Design review of a minibinder against a putative ArsR family regulator

The target was a putative ArsR family regulatory protein from Pseudomonadota, possibly a single domain of it. Its site consisted mainly of helices and adjoining loops near the two ends of the chain. All structures and changes in binding described here were computed from predicted interfaces, and none was measured.

Target sequence: MSIDLDEIIKALAHPVRRDILNWLKDPKVQFPEQVHNHEYGICAGQIDQRCGLSQSTVSAHLATLQRAGLISSQKAGQWHFFRRNEDVIQAFIQAITEELSLPQ

Starting binder, 92 residues: SEELREWRRKVIHLYRLAARMVDNMRRARDGEPVDGPFAPSLSPAAYSELDERFRARGAELLERAERTGTAAAVQELAEHTLSYLISVLFGQ

This is the structural model for those sequences.
Amino acid sequence: MSIDLDEIIKALAHPVRRDILNWLKDPKVQFPEQVHNHEYGICAGQIDQRCGLSQSTVSAHLATLQRAGLISSQKAGQWHFFRRNEDVIQAFIQAITEELSLPQ
Amino acid sequence: SEELREWRRKVIHLYRLAARMVDNMRRARDGEPVDGPFAPSLSPAAYSELDERFRARGAELLERAERTGTAAAVQELAEHTLSYLISVLFGQ
Repeated sequence: MSIDLDEIIKALAHPVRRDILNWLKDPKVQFPEQVHNHEYGICAGQIDQRCGLSQSTVSAHLATLQRAGLISSQKAGQWHFFRRNEDVIQAFIQAITEELSLPQ
Repeated sequence: SEELREWRRKVIHLYRLAARMVDNMRRARDGEPVDGPFAPSLSPAAYSELDERFRARGAELLERAERTGTAAAVQELAEHTLSYLISVLFGQ
């Protein structure tokens, strides 16, 4: 799996993006009012509402997270749902740990 | 060796990238100009105690790593950087 360490670190460089990532760790707790199945993730409207920011501002944050690979979207019916990419996050931790480790 | 020099560059680069992130969040909290795309929607409360500890201790560790260049000094900076990034990703 190829990941871009710099892009991921840059994507984490905003507290709104950190909040979105942390909320997506436990979608049922964080978005209990979503009617659709939380296993698909959280729809953009729920994220907009919780952020209290304009739709265009939140959309830009989601795009930044998605471009870095930290979240993905999937379509269920006509709705787009966002999920945390745990395999990417684990790969990042492994890669950053290796980059920061003393060479043998 | 070349591997050790490259490792040192990578550690310092990754620390500096994270430190720039933290400095931008601090600037936004303080109402100072924020460079680049990090911008305009930062809440004053976004800058946390975790961020401040990273910044304050990190500055000391970077100075020591750059001045001495020893593997021990660079390793300390690396561990500080890694610990911070993990805390950010997993909630803290």

At the start, the binder's first and third helices covered a hydrophobic surface that included target Ile9, Leu12, Ile93, Ile96 and Leu100. Target Asp6, Arg18 and Glu99 offered charged partners.

In our computational screen, F90L was predicted to strengthen binding. In the binder's third helix, Phe90 had rested against target Ile93 and made a backbone hydrogen bond to target Lys25. Leu90 only grazed both, but binder Leu82 gained contact with target Ile96, and binder Ile86 with target Ile93. The smaller side chain may have let the helix settle more closely. This became the best design so far.

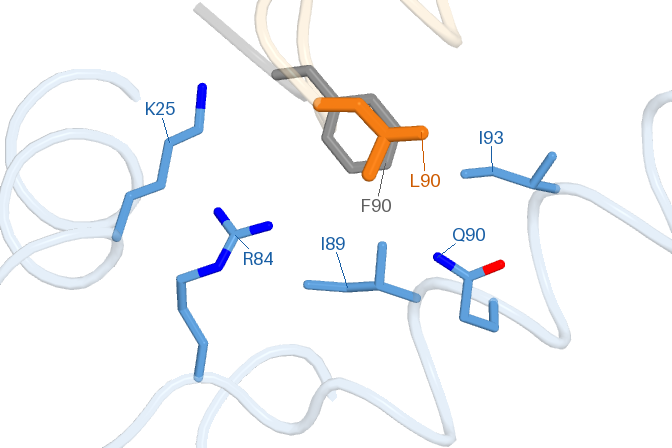
F90L near target Lys25 and Ile93, with the old side chain in gray, the new one in orange and target residues in blue. The close-ups each come from a single predicted structure, whose polar contacts are dashed; the description keeps to bonds found in a majority of the models.

Together, V11Y and M21I greatly reduced predicted affinity and were dropped. In the first helix, Val11 had touched target Leu100, while Met21 had reached target Leu12, Ala13 and Arg18. The altered binder could not be placed reliably. A bulky tyrosine or a branched, less flexible isoleucine could have disrupted the fit, but their effects could not be separated.

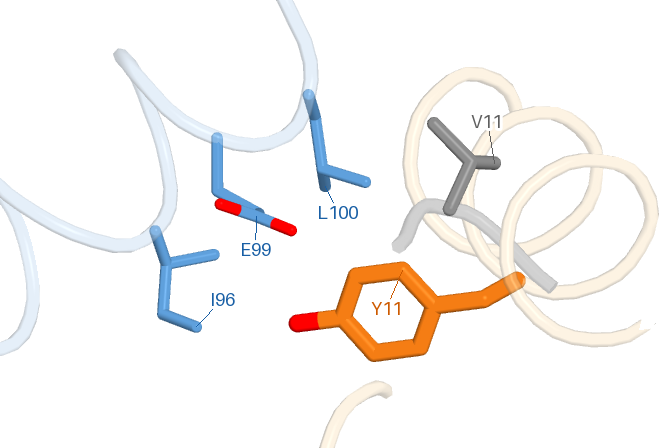
V11Y with target Ile96, Glu99 and Leu100.

Following Y47W, the target was expected to be bound less well than by the best design so far. Tyr47, in a binder loop, had made no consistent contact, whereas Trp47 lay against target Arg18 and Asn22. The added contacts did not explain the decline, and tyrosine was kept.

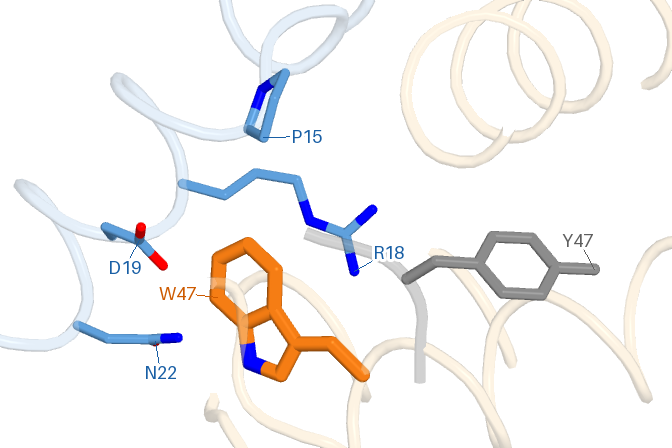
Y47W near target Arg18 and Asn22, with the old binder laid onto the new pose.

The pair N24W and L85R rendered the binder far weaker in the model and was discarded. Asn24 in the first helix had lacked a steady partner, while Leu85 in the third had sat against target Ile9 and Ile96. No dependable structure of the complex emerged. Burying a charge against those isoleucines was a plausible cause, although the large tryptophan could also have contributed.

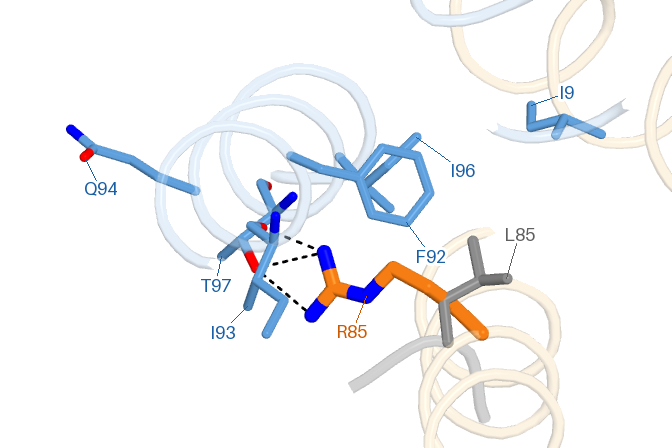
L85R with target Ile9, Phe92, Ile93 and Ile96.

Per the model, K10R with L14Y probably enhanced recognition of the target. Both lay in the first helix. Arg10 kept the lysine's salt bridge to target Glu99 and added a hydrogen bond to that residue's backbone. Tyr14 retained the leucine's contacts with target Ile96 and Leu100 and extended to Leu5, Ile9 and Glu99, suggesting that its ring helped by spanning both helices of this surface. Binder Ala78 lost its packing against target Leu100. Both replacements were carried forward alongside F90L.

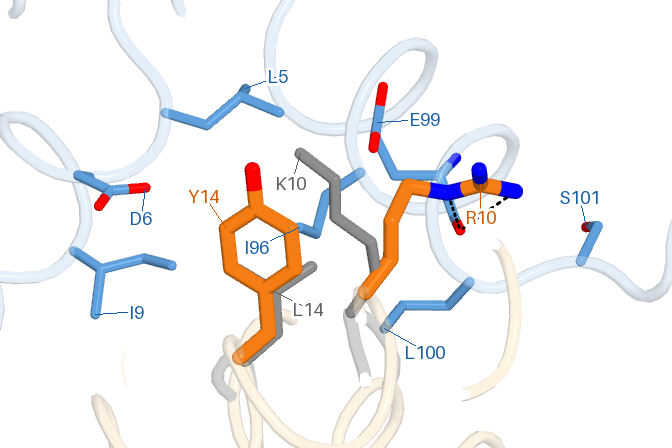
L14Y and K10R with target Leu5, Ile9, Ile96, Glu99 and Leu100.

E3D with L4S was predicted to leave binding about unchanged. At the start of the first helix, Glu3 and Leu4 had both touched target Pro103. Asp3 still did, Ser4 did not, and binder Met21 picked up target Ile9. The leucine's contact therefore seemed dispensable, but the pair was not adopted.

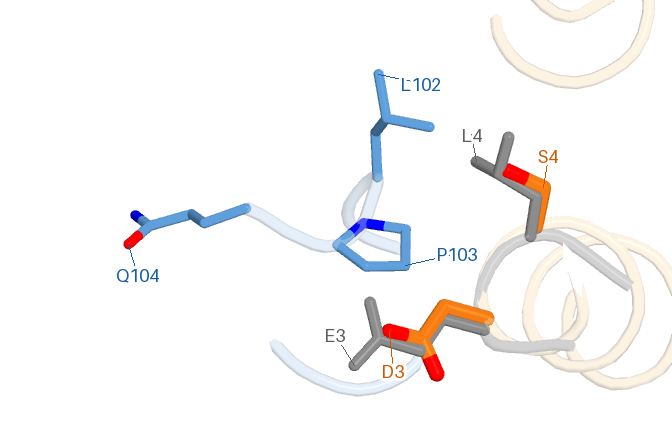
E3D and L4S with target Leu102, Pro103 and Gln104.

The replacements A78I and L82I sharply reduced computed affinity and were rejected. In the third helix, Ala78 had only brushed target Leu100, while Leu82 had fitted against target Ile96, Thr97 and Leu100. The new design had no trustworthy placement. Isoleucine branches close to the backbone and may have crowded this face, though neither position could be blamed alone.

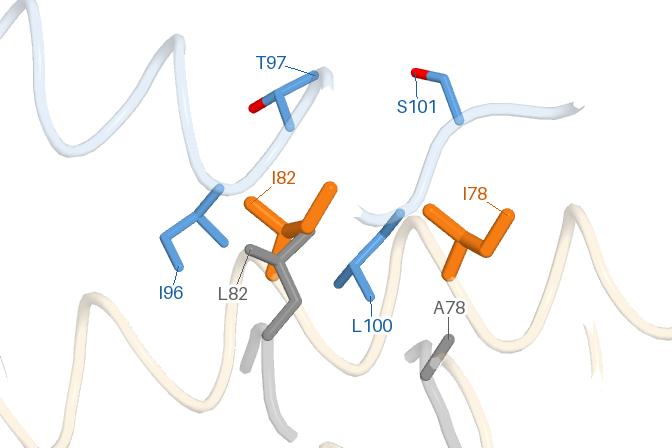
L82I and A78I with target Ile96, Thr97 and Leu100.

After W7Y, the target was expected to be bound about as well as by the best design so far. Trp7, in the first helix, had hydrogen bonded to the backbone of target Leu100 and Ser101 and lain along Ser101 to Pro103. Tyr7 covered the same stretch and Leu100 but lost the bond to Ser101. Binder Leu4 left target Pro103, while binder Met21, Phe38 and Gln75 gained contacts. Either aromatic ring appeared to suit this loop, and tryptophan stayed.

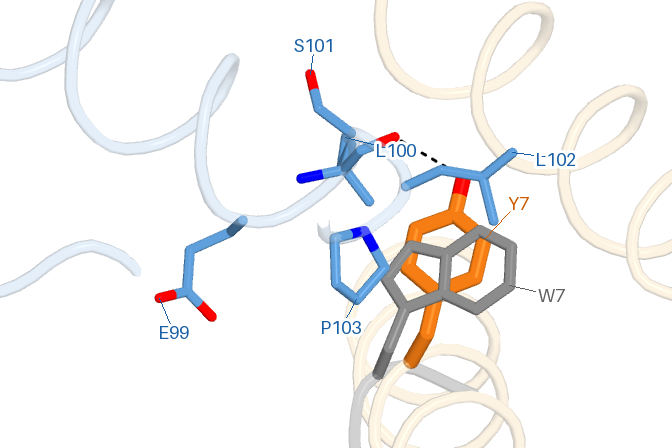
W7Y beside target residues Glu99 to Pro103.

A46L made the binder neither stronger nor weaker in the prediction and was not kept. Ala46, in a loop, had rested on target Pro15, while the larger leucine only skimmed Pro15 and Asp19. Hydrogen bonds appeared from binder Tyr14 to target Asp6 and from binder Asn24 to the backbone of target Ala13, without evident net benefit.

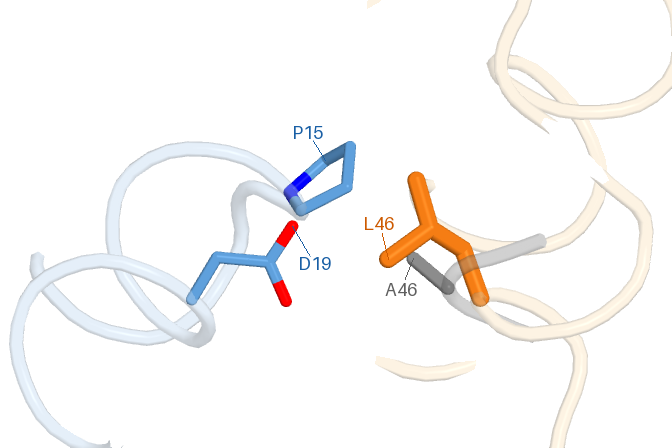
A46L near target Pro15 and Asp19, with the old binder laid onto the new pose.

According to the model, P37G probably improved recognition of the target. Neither proline nor glycine at this loop position made steady contact with it. Elsewhere, binder His13 packed against target Asp6, binder Tyr14 hydrogen bonded to the same aspartate, and binder Met21 reached target Ile9, while binder Ala46 left target Pro15. A more flexible loop may have helped the first helix seat itself, but similar contacts had appeared in neutral designs, so the cause remained uncertain. P37G joined the best design so far.

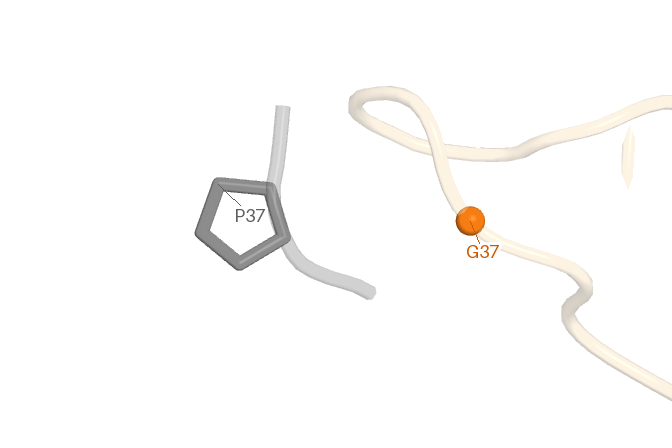
P37G, with the old binder laid onto the new pose and no target residue close enough to draw.

In the screen, W7Y with Q75W was predicted to have little effect on binding. Tyr7 behaved as before. In the third helix, Trp75 settled against target Leu102, which the glutamine had scarcely reached, and binder Ala78 regained target Leu100. The loss of binder Leu4's packing and of Tyr14's bond to target Asp6 may have offset these gains. Neither replacement was retained.

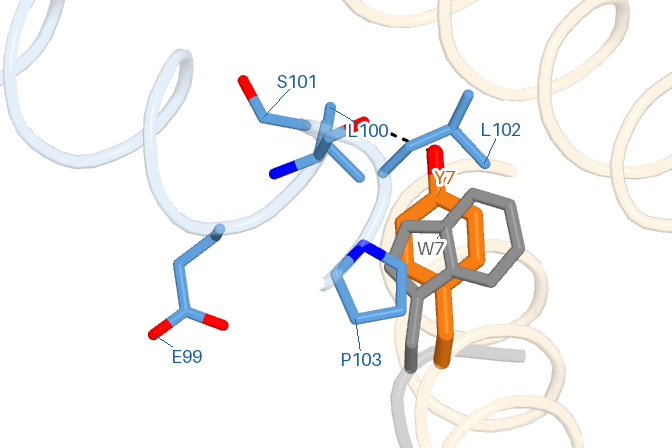
W7Y with target Leu100, Ser101, Leu102 and Pro103.

The L82Y replacement lowered predicted affinity. Tyr82 kept the leucine's contacts with target Ile96, Thr97 and Leu100 and added a hydrogen bond to Thr97, but the binder shifted. Its His13 lost packing against target Asp6, its Tyr14 lost the bond to that residue, and its Met21 moved from target Ile9 to Lys10. The ring was probably too large to fit without disturbing the first helix, and leucine stayed.

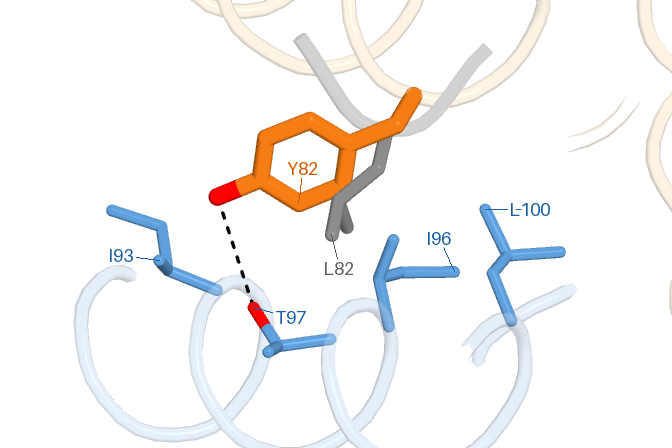
L82Y with target Ile93, Ile96, Thr97 and Leu100.

With L82G, modelled binding was weaker than for the best design so far. Glycine gave up the leucine's contacts except for a faint touch on target Leu100. The binder shifted again, losing the same contacts with target Asp6, although its Ile86 now reached target Ile96. Removing the side chain probably left a hydrophobic gap and may have loosened the helix. Taken with the tyrosine result, this suggested a preference for leucine's size, and Leu82 was kept.

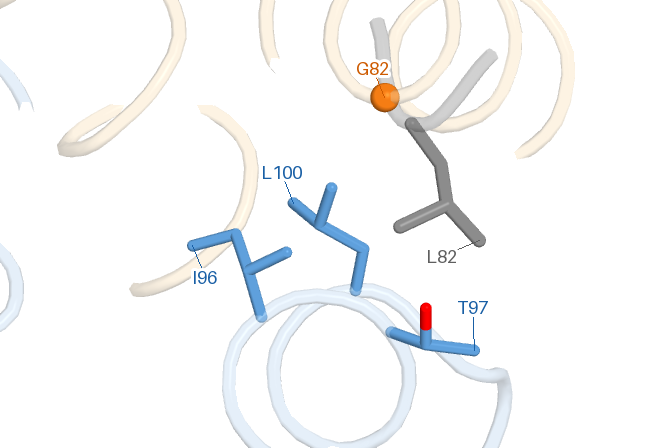
L82G with target Ile96, Thr97 and Leu100.

Combining W7Y and R10K left the binder's predicted strength about the same. Tyr7 again lost the backbone bond to target Ser101, and Lys10 lost the one to target Glu99 while keeping the salt bridge. Since W7Y alone had been neutral, lysine seemed adequate here, pointing indirectly to Tyr14 as the main source of the earlier paired gain. Trp7 and Arg10 remained.

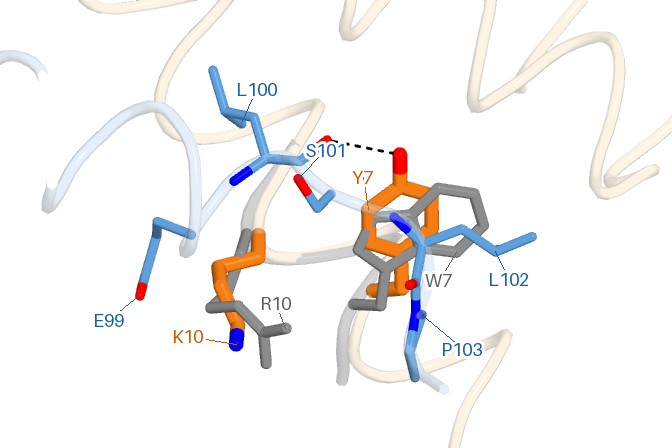
W7Y and R10K beside target residues Glu99 to Pro103.

Per the model, L90Q probably left recognition intact. By this stage, binder Leu90 lay against target Ile93 and made a backbone hydrogen bond to target Lys25, and glutamine did both. Binder Leu17 lost contact with target Lys10, and binder Gly91 lost its backbone bond to target Lys25. Position 90 apparently did not require a hydrophobic side chain, though leucine was retained.

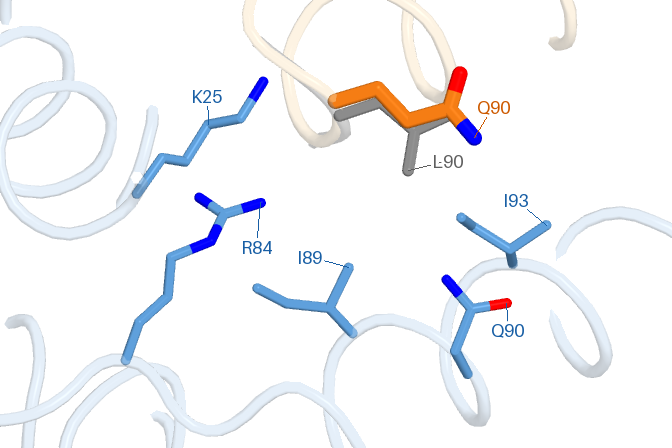
L90Q with target Lys25, Arg84, Ile89 and Ile93.

S48E was predicted to leave binding essentially unchanged and was not adopted. Ser48, in a binder loop, had lightly touched target Arg18, but the glutamate formed no salt bridge or other lasting contact. New packing elsewhere, including binder Phe38 on target Leu53 and binder Pro40 on target Val16, brought no clear advantage.

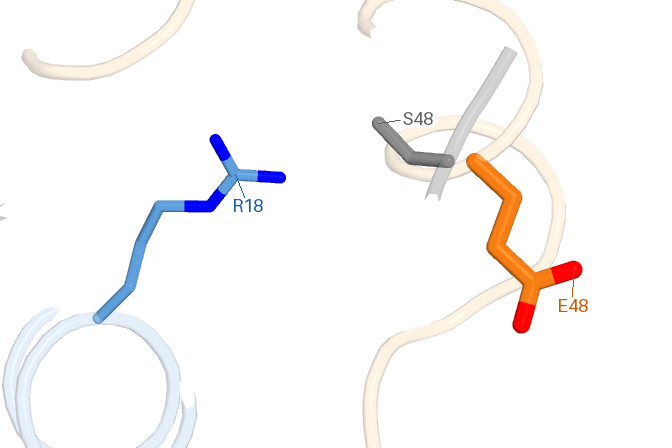
S48E with target Arg18.

The best design overall carried F90L, K10R, L14Y and P37G. It was predicted to bind far better than the starting design, and its interface was modelled with confidence.

Final sequence: SEELREWRRRVIHYYRLAARMVDNMRRARDGEPVDGGFAPSLSPAAYSELDERFRARGAELLERAERTGTAAAVQELAEHTLSYLISVLLGQ

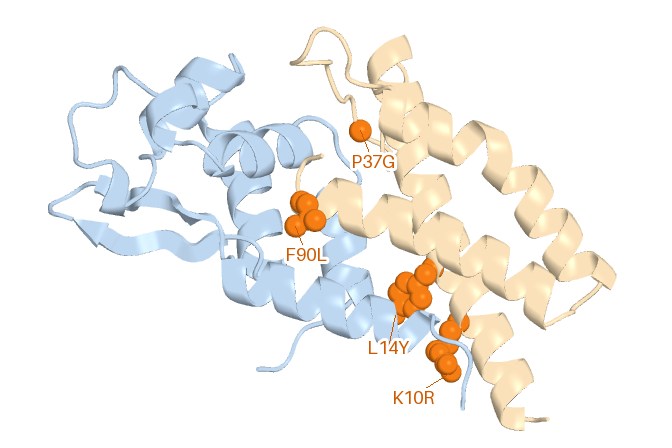
The whole final complex, with the target in pale blue, the binder in pale orange and side chains that differ from the start as orange spheres.

The predictions favored a binder that covered target Ile9, Leu12, Ile96 and Leu100 with closely fitted, largely hydrophobic side chains: tyrosine at binder position 14, methionine at 21 and leucines at 82, 85 and 89. Around that core, binder His13 and Tyr14 met target Asp6, binder Asp51 paired with target Arg18, and either arginine or lysine at binder position 10 paired with target Glu99. Elsewhere on the binder, tryptophan or tyrosine served at 7, leucine or glutamine served at 90, and glycine was preferred to proline at 37.

The predictions argued against tyrosine or glycine at binder position 82 and tryptophan at 47. They argued most strongly against V11Y with M21I, N24W with L85R, and A78I with L82I, each tested only as a pair. Preserving the fit of the two helices appeared to matter more than adding contacts at the edges of the site.